Designing a nanobody against a lipocalin-like protein

The target is a lipocalin-like domain-containing protein from Actinomycetes, possibly one domain of it: MRTELNRRSLLSRGGTLAPLVGLGLLGGATAATADTGDTAENRLGSPLLGTWAVKVTFDIPNRPGEDGLFAFTADRICLGTTTGAGHLSLGSWRPTTQGFEFTFRHFMYADDDGTYTGEVRVQQSGRFTSATTWTASGTGTAFDTQGNQVAVVQSATAGTRY

The starting nanobody is: QLQLQESGPGLVKPSETLSLTCTVSGGSTSNSGYYWGWIRQPPGKGLEWIGHILLFAYTKYNPSLENRVTISVDTSKNQFSLKLSSVTAADTAVYYCARAKVISVDVTAENFPYRGQGTLVTVSS

Computed backbone of the complex, before any changes:
Amino acid sequence: MRTELNRRSLLSRGGTLAPLVGLGLLGGATAATADTGDTAENRLGSPLLGTWAVKVTFDIPNRPGEDGLFAFTADRICLGTTTGAGHLSLGSWRPTTQGFEFTFRHFMYADDDGTYTGEVRVQQSGRFTSATTWTASGTGTAFDTQGNQVAVVQSATAGTRY
Amino acid sequence: QLQLQESGPGLVKPSETLSLTCTVSGGSTSNSGYYWGWIRQPPGKGLEWIGHILLFAYTKYNPSLENRVTISVDTSKNQFSLKLSSVTAADTAVYYCARAKVISVDVTAENFPYRGQGTLVTVSS
Repeated sequence: MRTELNRRSLLSRGGTLAPLVGLGLLGGATAATADTGDTAENRLGSPLLGTWAVKVTFDIPNRPGEDGLFAFTADRICLGTTTGAGHLSLGSWRPTTQGFEFTFRHFMYADDDGTYTGEVRVQQSGRFTSATTWTASGTGTAFDTQGNQVAVVQSATAGTRY
Repeated sequence: QLQLQESGPGLVKPSETLSLTCTVSGGSTSNSGYYWGWIRQPPGKGLEWIGHILLFAYTKYNPSLENRVTISVDTSKNQFSLKLSSVTAADTAVYYCARAKVISVDVTAENFPYRGQGTLVTVSS
């Protein structure tokens, strides 16, 4: 029951993974073109501002979900922590015509001695399902301490205002 | 301290599936900072890396074995498992479960210093 994401995101064994960075960016997309919903009015008036209790699920068989606490500020800051990633996640968010997007990074550490073992970079696209709830989905990409991409995980996040 | 213990049948018939389980204590299979892996040592030969799993599902296997190998994790039992299908006498070896930190860029048997005691599996009629 493995998702197709793992096969598509790993282009070769032992090779450097090449994300689809240049295609979208080389297409000349600017923040203004891609951000028709990303205006000061939409950001400052966003229902996303404030704090949220979240539940994170992964598209991986048998991987337990996580509970979390996220916050979004008017200055585009996204903050978070989860029961599976207790260290602070830091990133940014923006409004979109369909809802919002956020990205963040958090470091990974070994349980036994606290040694830094790499990081995860998360990107999610979301939509509101009520005044106090939303859903989002996207990817988490894990990197080792040498900067090599070692995993890609699809995940979904459900937010409830608190 | 971390302890890894292999379990499973010591004798497997040719063409059948070798199935081993590693029970982890003193550590957690839910920790995202570790590869959980299997290595083996055929009689009179060096260590051979079989494969590993990261984040419950991201697997990498030795190319010589990849069509026959499955590694999986059961976090509720704090265990991970090896299945090797269609075995032959060449698969007779001591099998070790092992752990490595995600700080290693090379995935070889030598990069898995935390190993169980090993279990001999003989493939024989």

The target site combines strand residues, including F58, E66, M108 and V150 to V153, with loops bearing R63, D144 and the acidic run D111 to D113. Numbering is sequential along each chain, not an antibody scheme.

All structures and binding outcomes here are predicted, not measured. Each variant mutates the reference, the best nanobody so far, and its mutations carry forward only if it becomes the new reference.

Problem: How does the starting design respond to S to Y at position 32 and G to S at position 33, both in CDR1?

Solution: The variant ranks higher and becomes the reference. The start has no reliable binding mode, but now Y32 hydrogen-bonds to target R63 and E66 and rests against R63, G84, H106 and M108. Binder S33 hydrogen-bonds to target T117 and the Y109 backbone. Either mutation, or both, may anchor the loop.

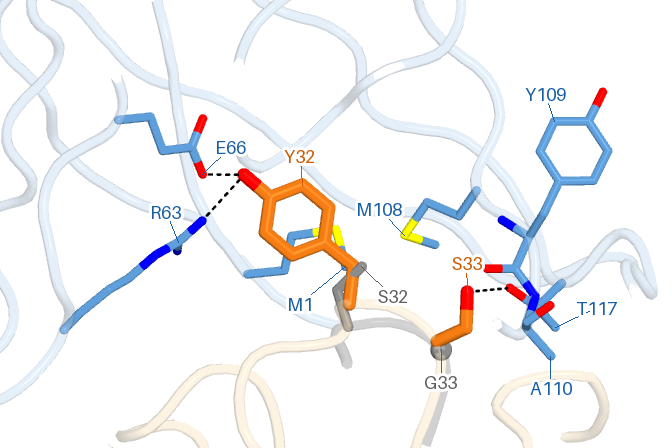
Mutations at positions 32 (S to Y) and 33 (G to S), old side chains gray and new orange, with target R63, E66, Y109 and T117 in blue. In every panel, a dashed line is a polar contact in that particular model; the text counts only contacts that most of the models share.

Problem: What follows from Y to F at position 34, L to G at 54 and I to L at 103?

Solution: Together they are predicted to be neutral, so the reference stays. Lacking a hydroxyl, binder F34 loses the hydrogen bonds to target D111 and D112, while positions 54 and 103 release target V150 and T117. New packing by binder Y32 and F56 may compensate.

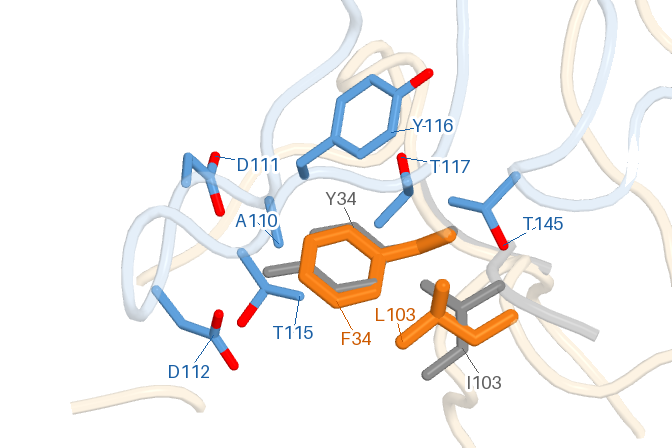
Y to F at 34 and I to L at 103, with target D111, D112 and T117.

Problem: How do S to V at position 33, L to I at 55 and I to Q at 103 fare?

Solution: The variant ranks far lower and cannot be placed reliably. Valine cannot make serine's side-chain hydrogen bonds, a plausible cause, though the other mutations may contribute.

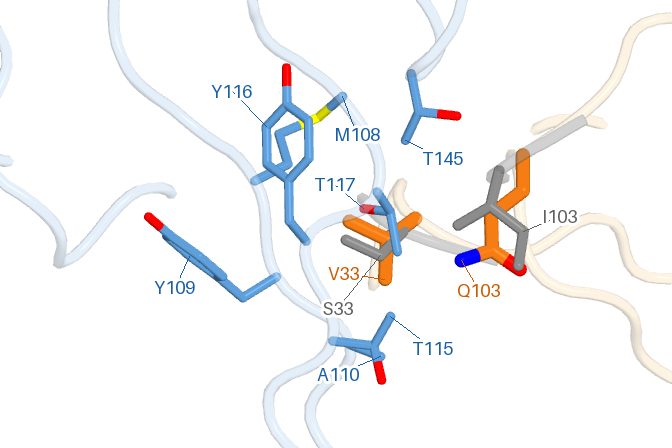
S to V at 33 and I to Q at 103, near target Y109 and T117.

Problem: What about N to H at position 31 and V to A at 105?

Solution: The pair is predicted to stabilize the complex and is kept. Binder H31 lies against target A110 as well as D111. In CDR3, valine only grazes target Q146 and N148, whereas A105 makes a backbone hydrogen bond to target D144, perhaps because a smaller residue can approach more closely.

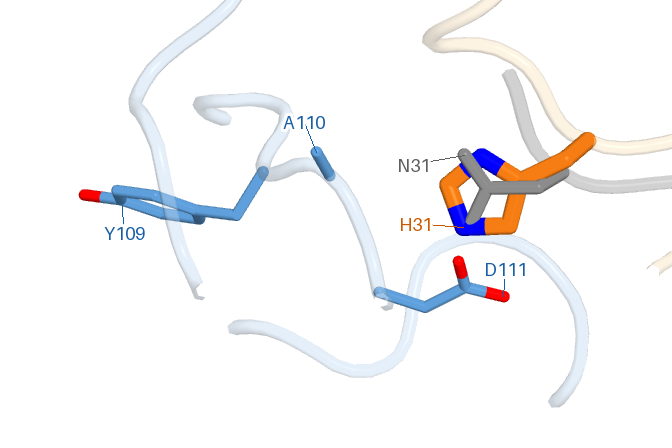
N to H at 31, beside target A110 and D111.

Problem: What is the effect of S to A at position 30 and S to R at 33?

Solution: A much weaker binder is expected, with no dependable binding mode. Binder S30 only brushes target P64, so suspicion falls on arginine, probably too large for serine's place beside target Y109 and T117.

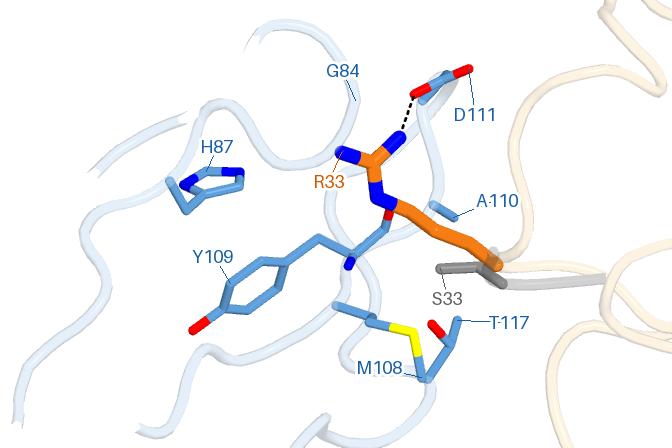
S to R at 33, among target M108, Y109 and T117.

Problem: Where does a variant with Y to E at position 35, L to I at 54 and Y to R at 61 rank?

Solution: It ranks far lower, and no convincing complex forms. In the reference, positions 35 and 54 adjoin target V150, a nonpolar neighbor that may suit a charge or altered branching poorly. No single mutation can be blamed.

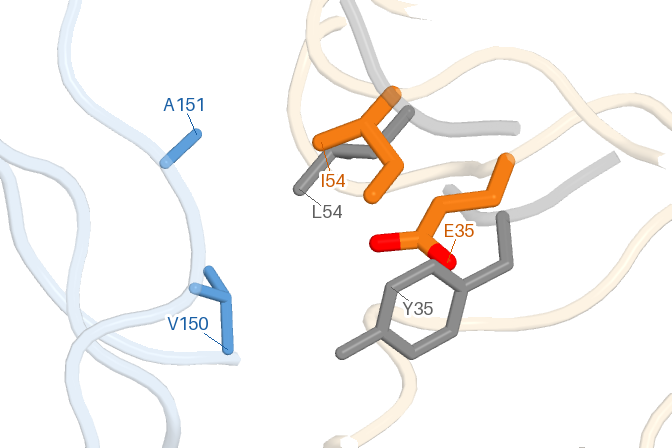
L to I at 54 and Y to E at 35, with target V150 and A151.

Problem: What happens with S to I at position 33 and R to S at 99?

Solution: The pair is predicted to be strongly deleterious, leaving the nanobody's placement uncertain. It removes both the hydroxyl at 33 and the salt bridge from binder R99 to target D112, and either loss could matter.

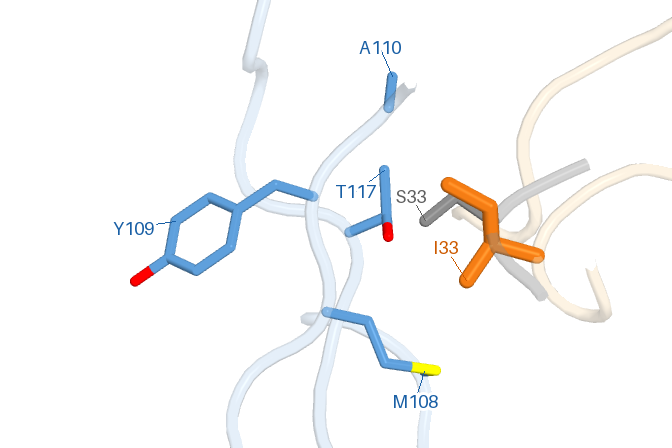
S to I at 33, beside target Y109, A110 and T117.

Problem: What does T to R at position 59 do alone?

Solution: It is predicted to destabilize the complex. This CDR2 position loses a faint contact with target E4, and arginine finds no lasting partner despite that nearby acid. Binder Y32 also loses packing against target R63, but the contacts offer no clear cause.

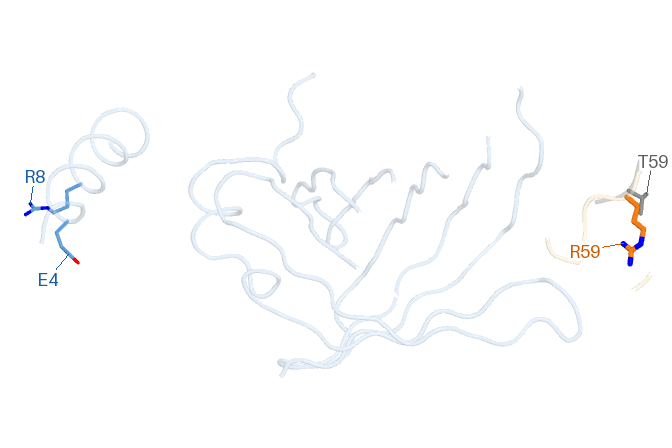
T to R at 59, with target E4 and R8.

Problem: How does F to S at position 56 compare with the reference?

Solution: It ranks higher and is carried forward. Serine only skims target I60 and R63, where the ring was packed. Target R63 exchanges its contacts with binder Y32 for a hydrogen bond to the binder's S30 backbone, so removing bulk may let that arginine settle more favorably.

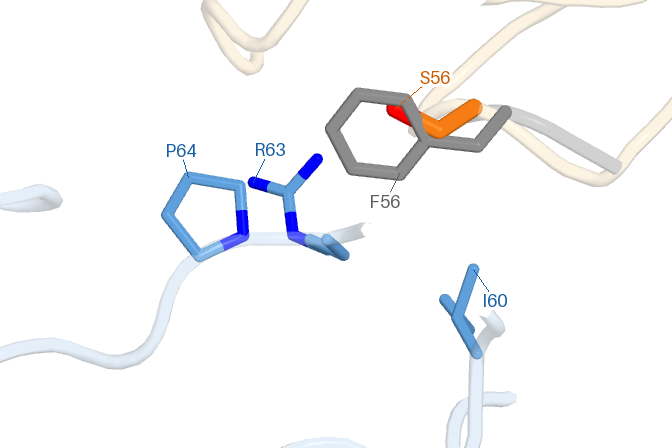
F to S at 56, near target I60, R63 and P64.

Problem: What comes of S to K at position 33 and V to I at 102?

Solution: The variant ranks far lower, without a credible binding mode. Long, charged lysine probably cannot fit where serine does, although enlarging binder V102 against target D144 may also cost something.

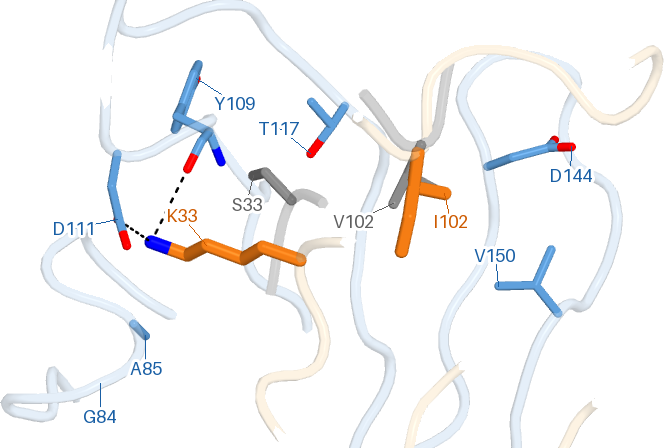
S to K at 33 and V to I at 102, with target Y109, T117 and D144.

Problem: How do two reversions, S to G at position 33 and A to V at 105, fare?

Solution: They are predicted to destabilize the complex greatly, and no reliable placement remains. Glycine cannot crowd anything, which suggests that serine's hydrogen bonds matter beyond its small size, though valine may share the blame.

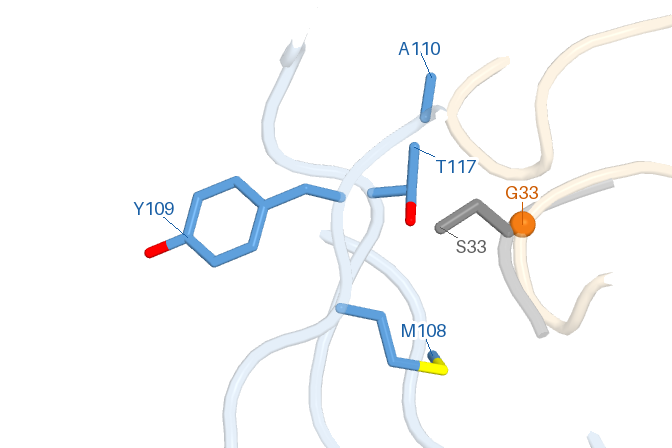
S to G at 33, beside target Y109 and T117.

Problem: What if S to G at position 33 comes with I to L at 103?

Solution: This variant ranks far lower. Binder G33 loses the hydrogen bonds to target Y109 and T117, while binder L103 keeps the backbone bond to target T145. Since L103 also appears in the neutral variant, glycine is the likelier cause.

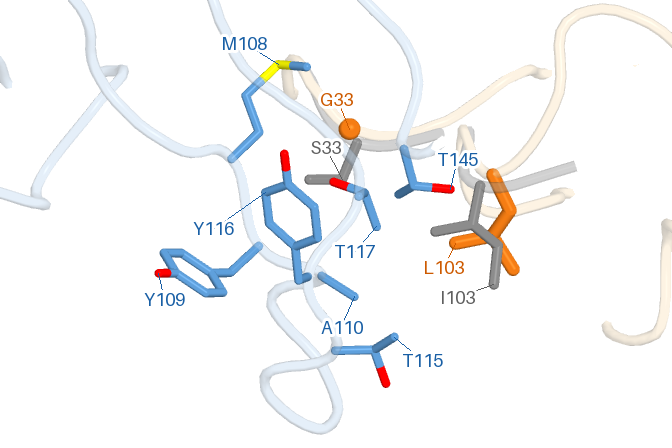
I to L at 103 and S to G at 33, with target Y109, T117 and T145.

Problem: What results from L to F at both positions 54 and 55?

Solution: A stronger binder is expected, and it becomes the reference. Position 54 extends its packing from target V150 to A142 and A151. Position 55, previously in glancing contact, settles against target F58, I60, R63 and V153. The larger rings plausibly cover this mostly hydrophobic surface better.

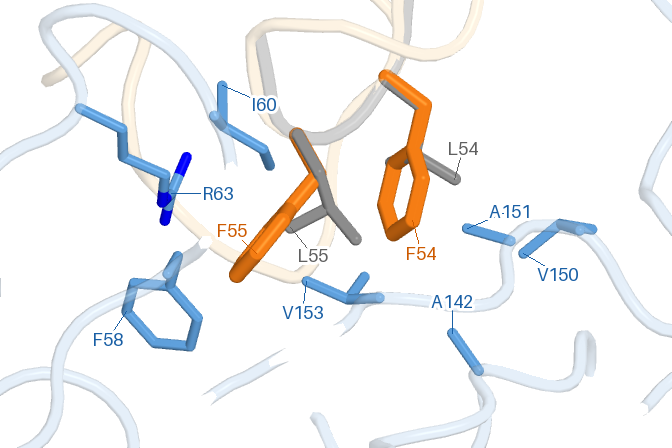
L to F at 54 and 55, with target F58, I60, V150 and V153.

Problem: How do H to K at position 31, Y to W at 58 and V to S at 102 perform?

Solution: The set is predicted to be strongly deleterious. Position 31 loses target A110, position 58 loses its hydrogen bond to the target V152 backbone, and position 102 leaves target D144. These losses across all three CDRs may add up.

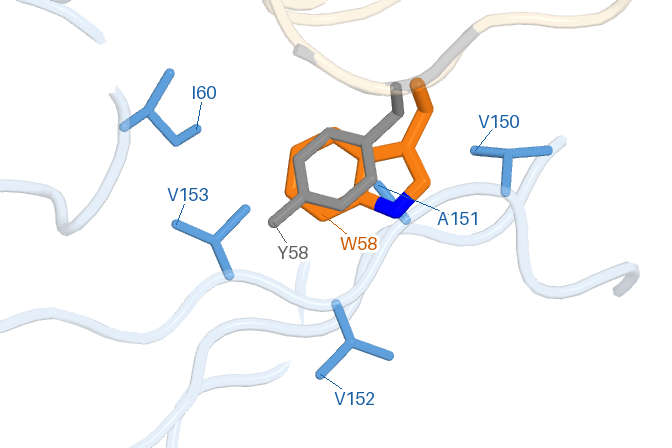
Y to W at 58, near target I60, V152 and V153.

Problem: What about Y to G at position 32, S to G at 33 and A to V at 105?

Solution: The variant ranks lower. The glycines give up tyrosine's broad packing and the hydrogen bonds to target E66, Y109 and T117. Binder V105 keeps the bond to target D144 and adds packing against N148 and V150, pointing to CDR1 as the cause. The contacts do not explain why the drop is smaller than with the two reversions alone.

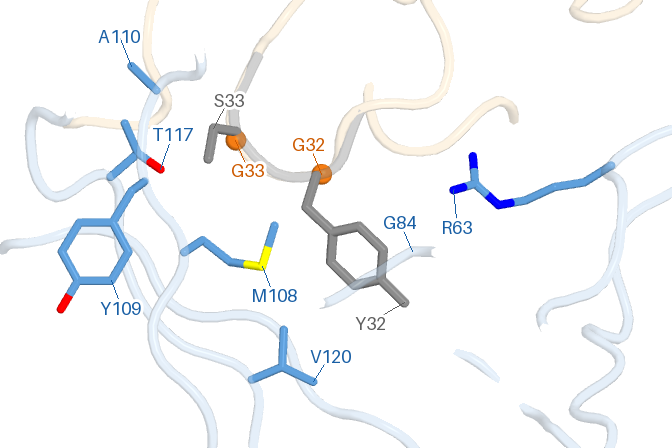
Y to G at 32 and S to G at 33, with target M108, Y109 and T117.

Problem: What follows from S to T at position 30, I to V at 103 and N to S at 111?

Solution: The combination is predicted to be beneficial and is kept. Binder T30 retains the backbone bond to target R63, and position 111 makes no lasting contact before or after. Binder V103 adds packing against target T145, perhaps a snugger fit, though its effect is not isolated.

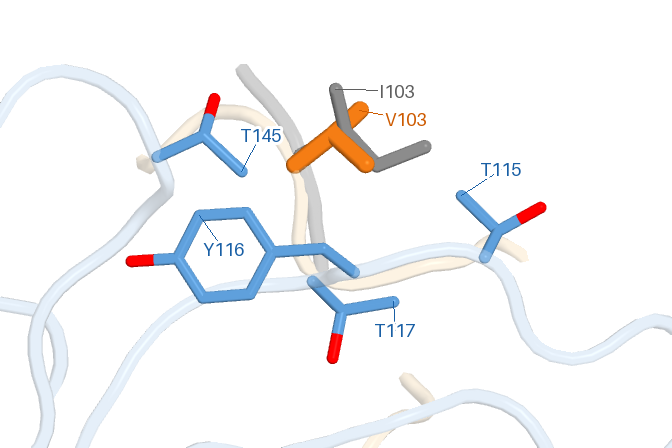
I to V at 103, beside target T117 and T145.

This last variant is the best overall, ranking far higher than the start with a confidently predicted interface: QLQLQESGPGLVKPSETLSLTCTVSGGSTTHYSYYWGWIRQPPGKGLEWIGHIFFSAYTKYNPSLENRVTISVDTSKNQFSLKLSSVTAADTAVYYCARAKVVSADVTAESFPYRGQGTLVTVSS

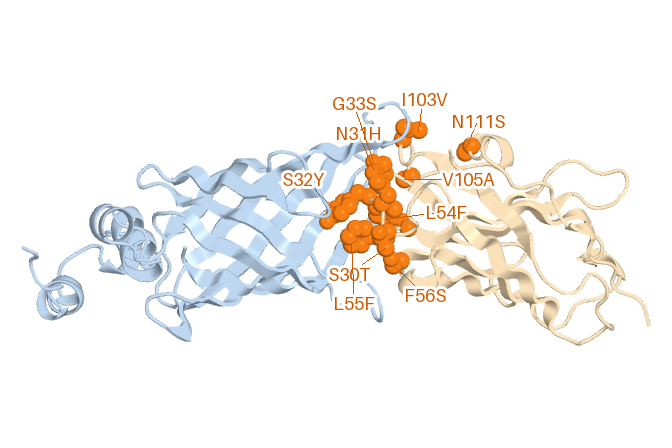
The final complex, target pale blue and binder pale orange, with side chains that differ from the start as orange spheres.

The predictions favor a CDR1 with tyrosine at 32, packed broadly and bonded to target E66, and serine at 33, bonded to target Y109 and T117. In CDR2 they favor phenylalanines at 54 and 55 over the hydrophobic strands, a small serine at 56, and tyrosine at 58 reaching the target backbone. Binder Y34, R99 and K101 meet the acidic loop with hydrogen bonds and salt bridges, though the hydroxyl at 34 appears dispensable. Compact nonpolar residues at 102, 103 and 105 suit the region around target D144, T145 and V150. The predictions disfavor arginine at 59 and, most consistently, replacing serine at 33: every variant that does so ranks lower, although each also carries other mutations.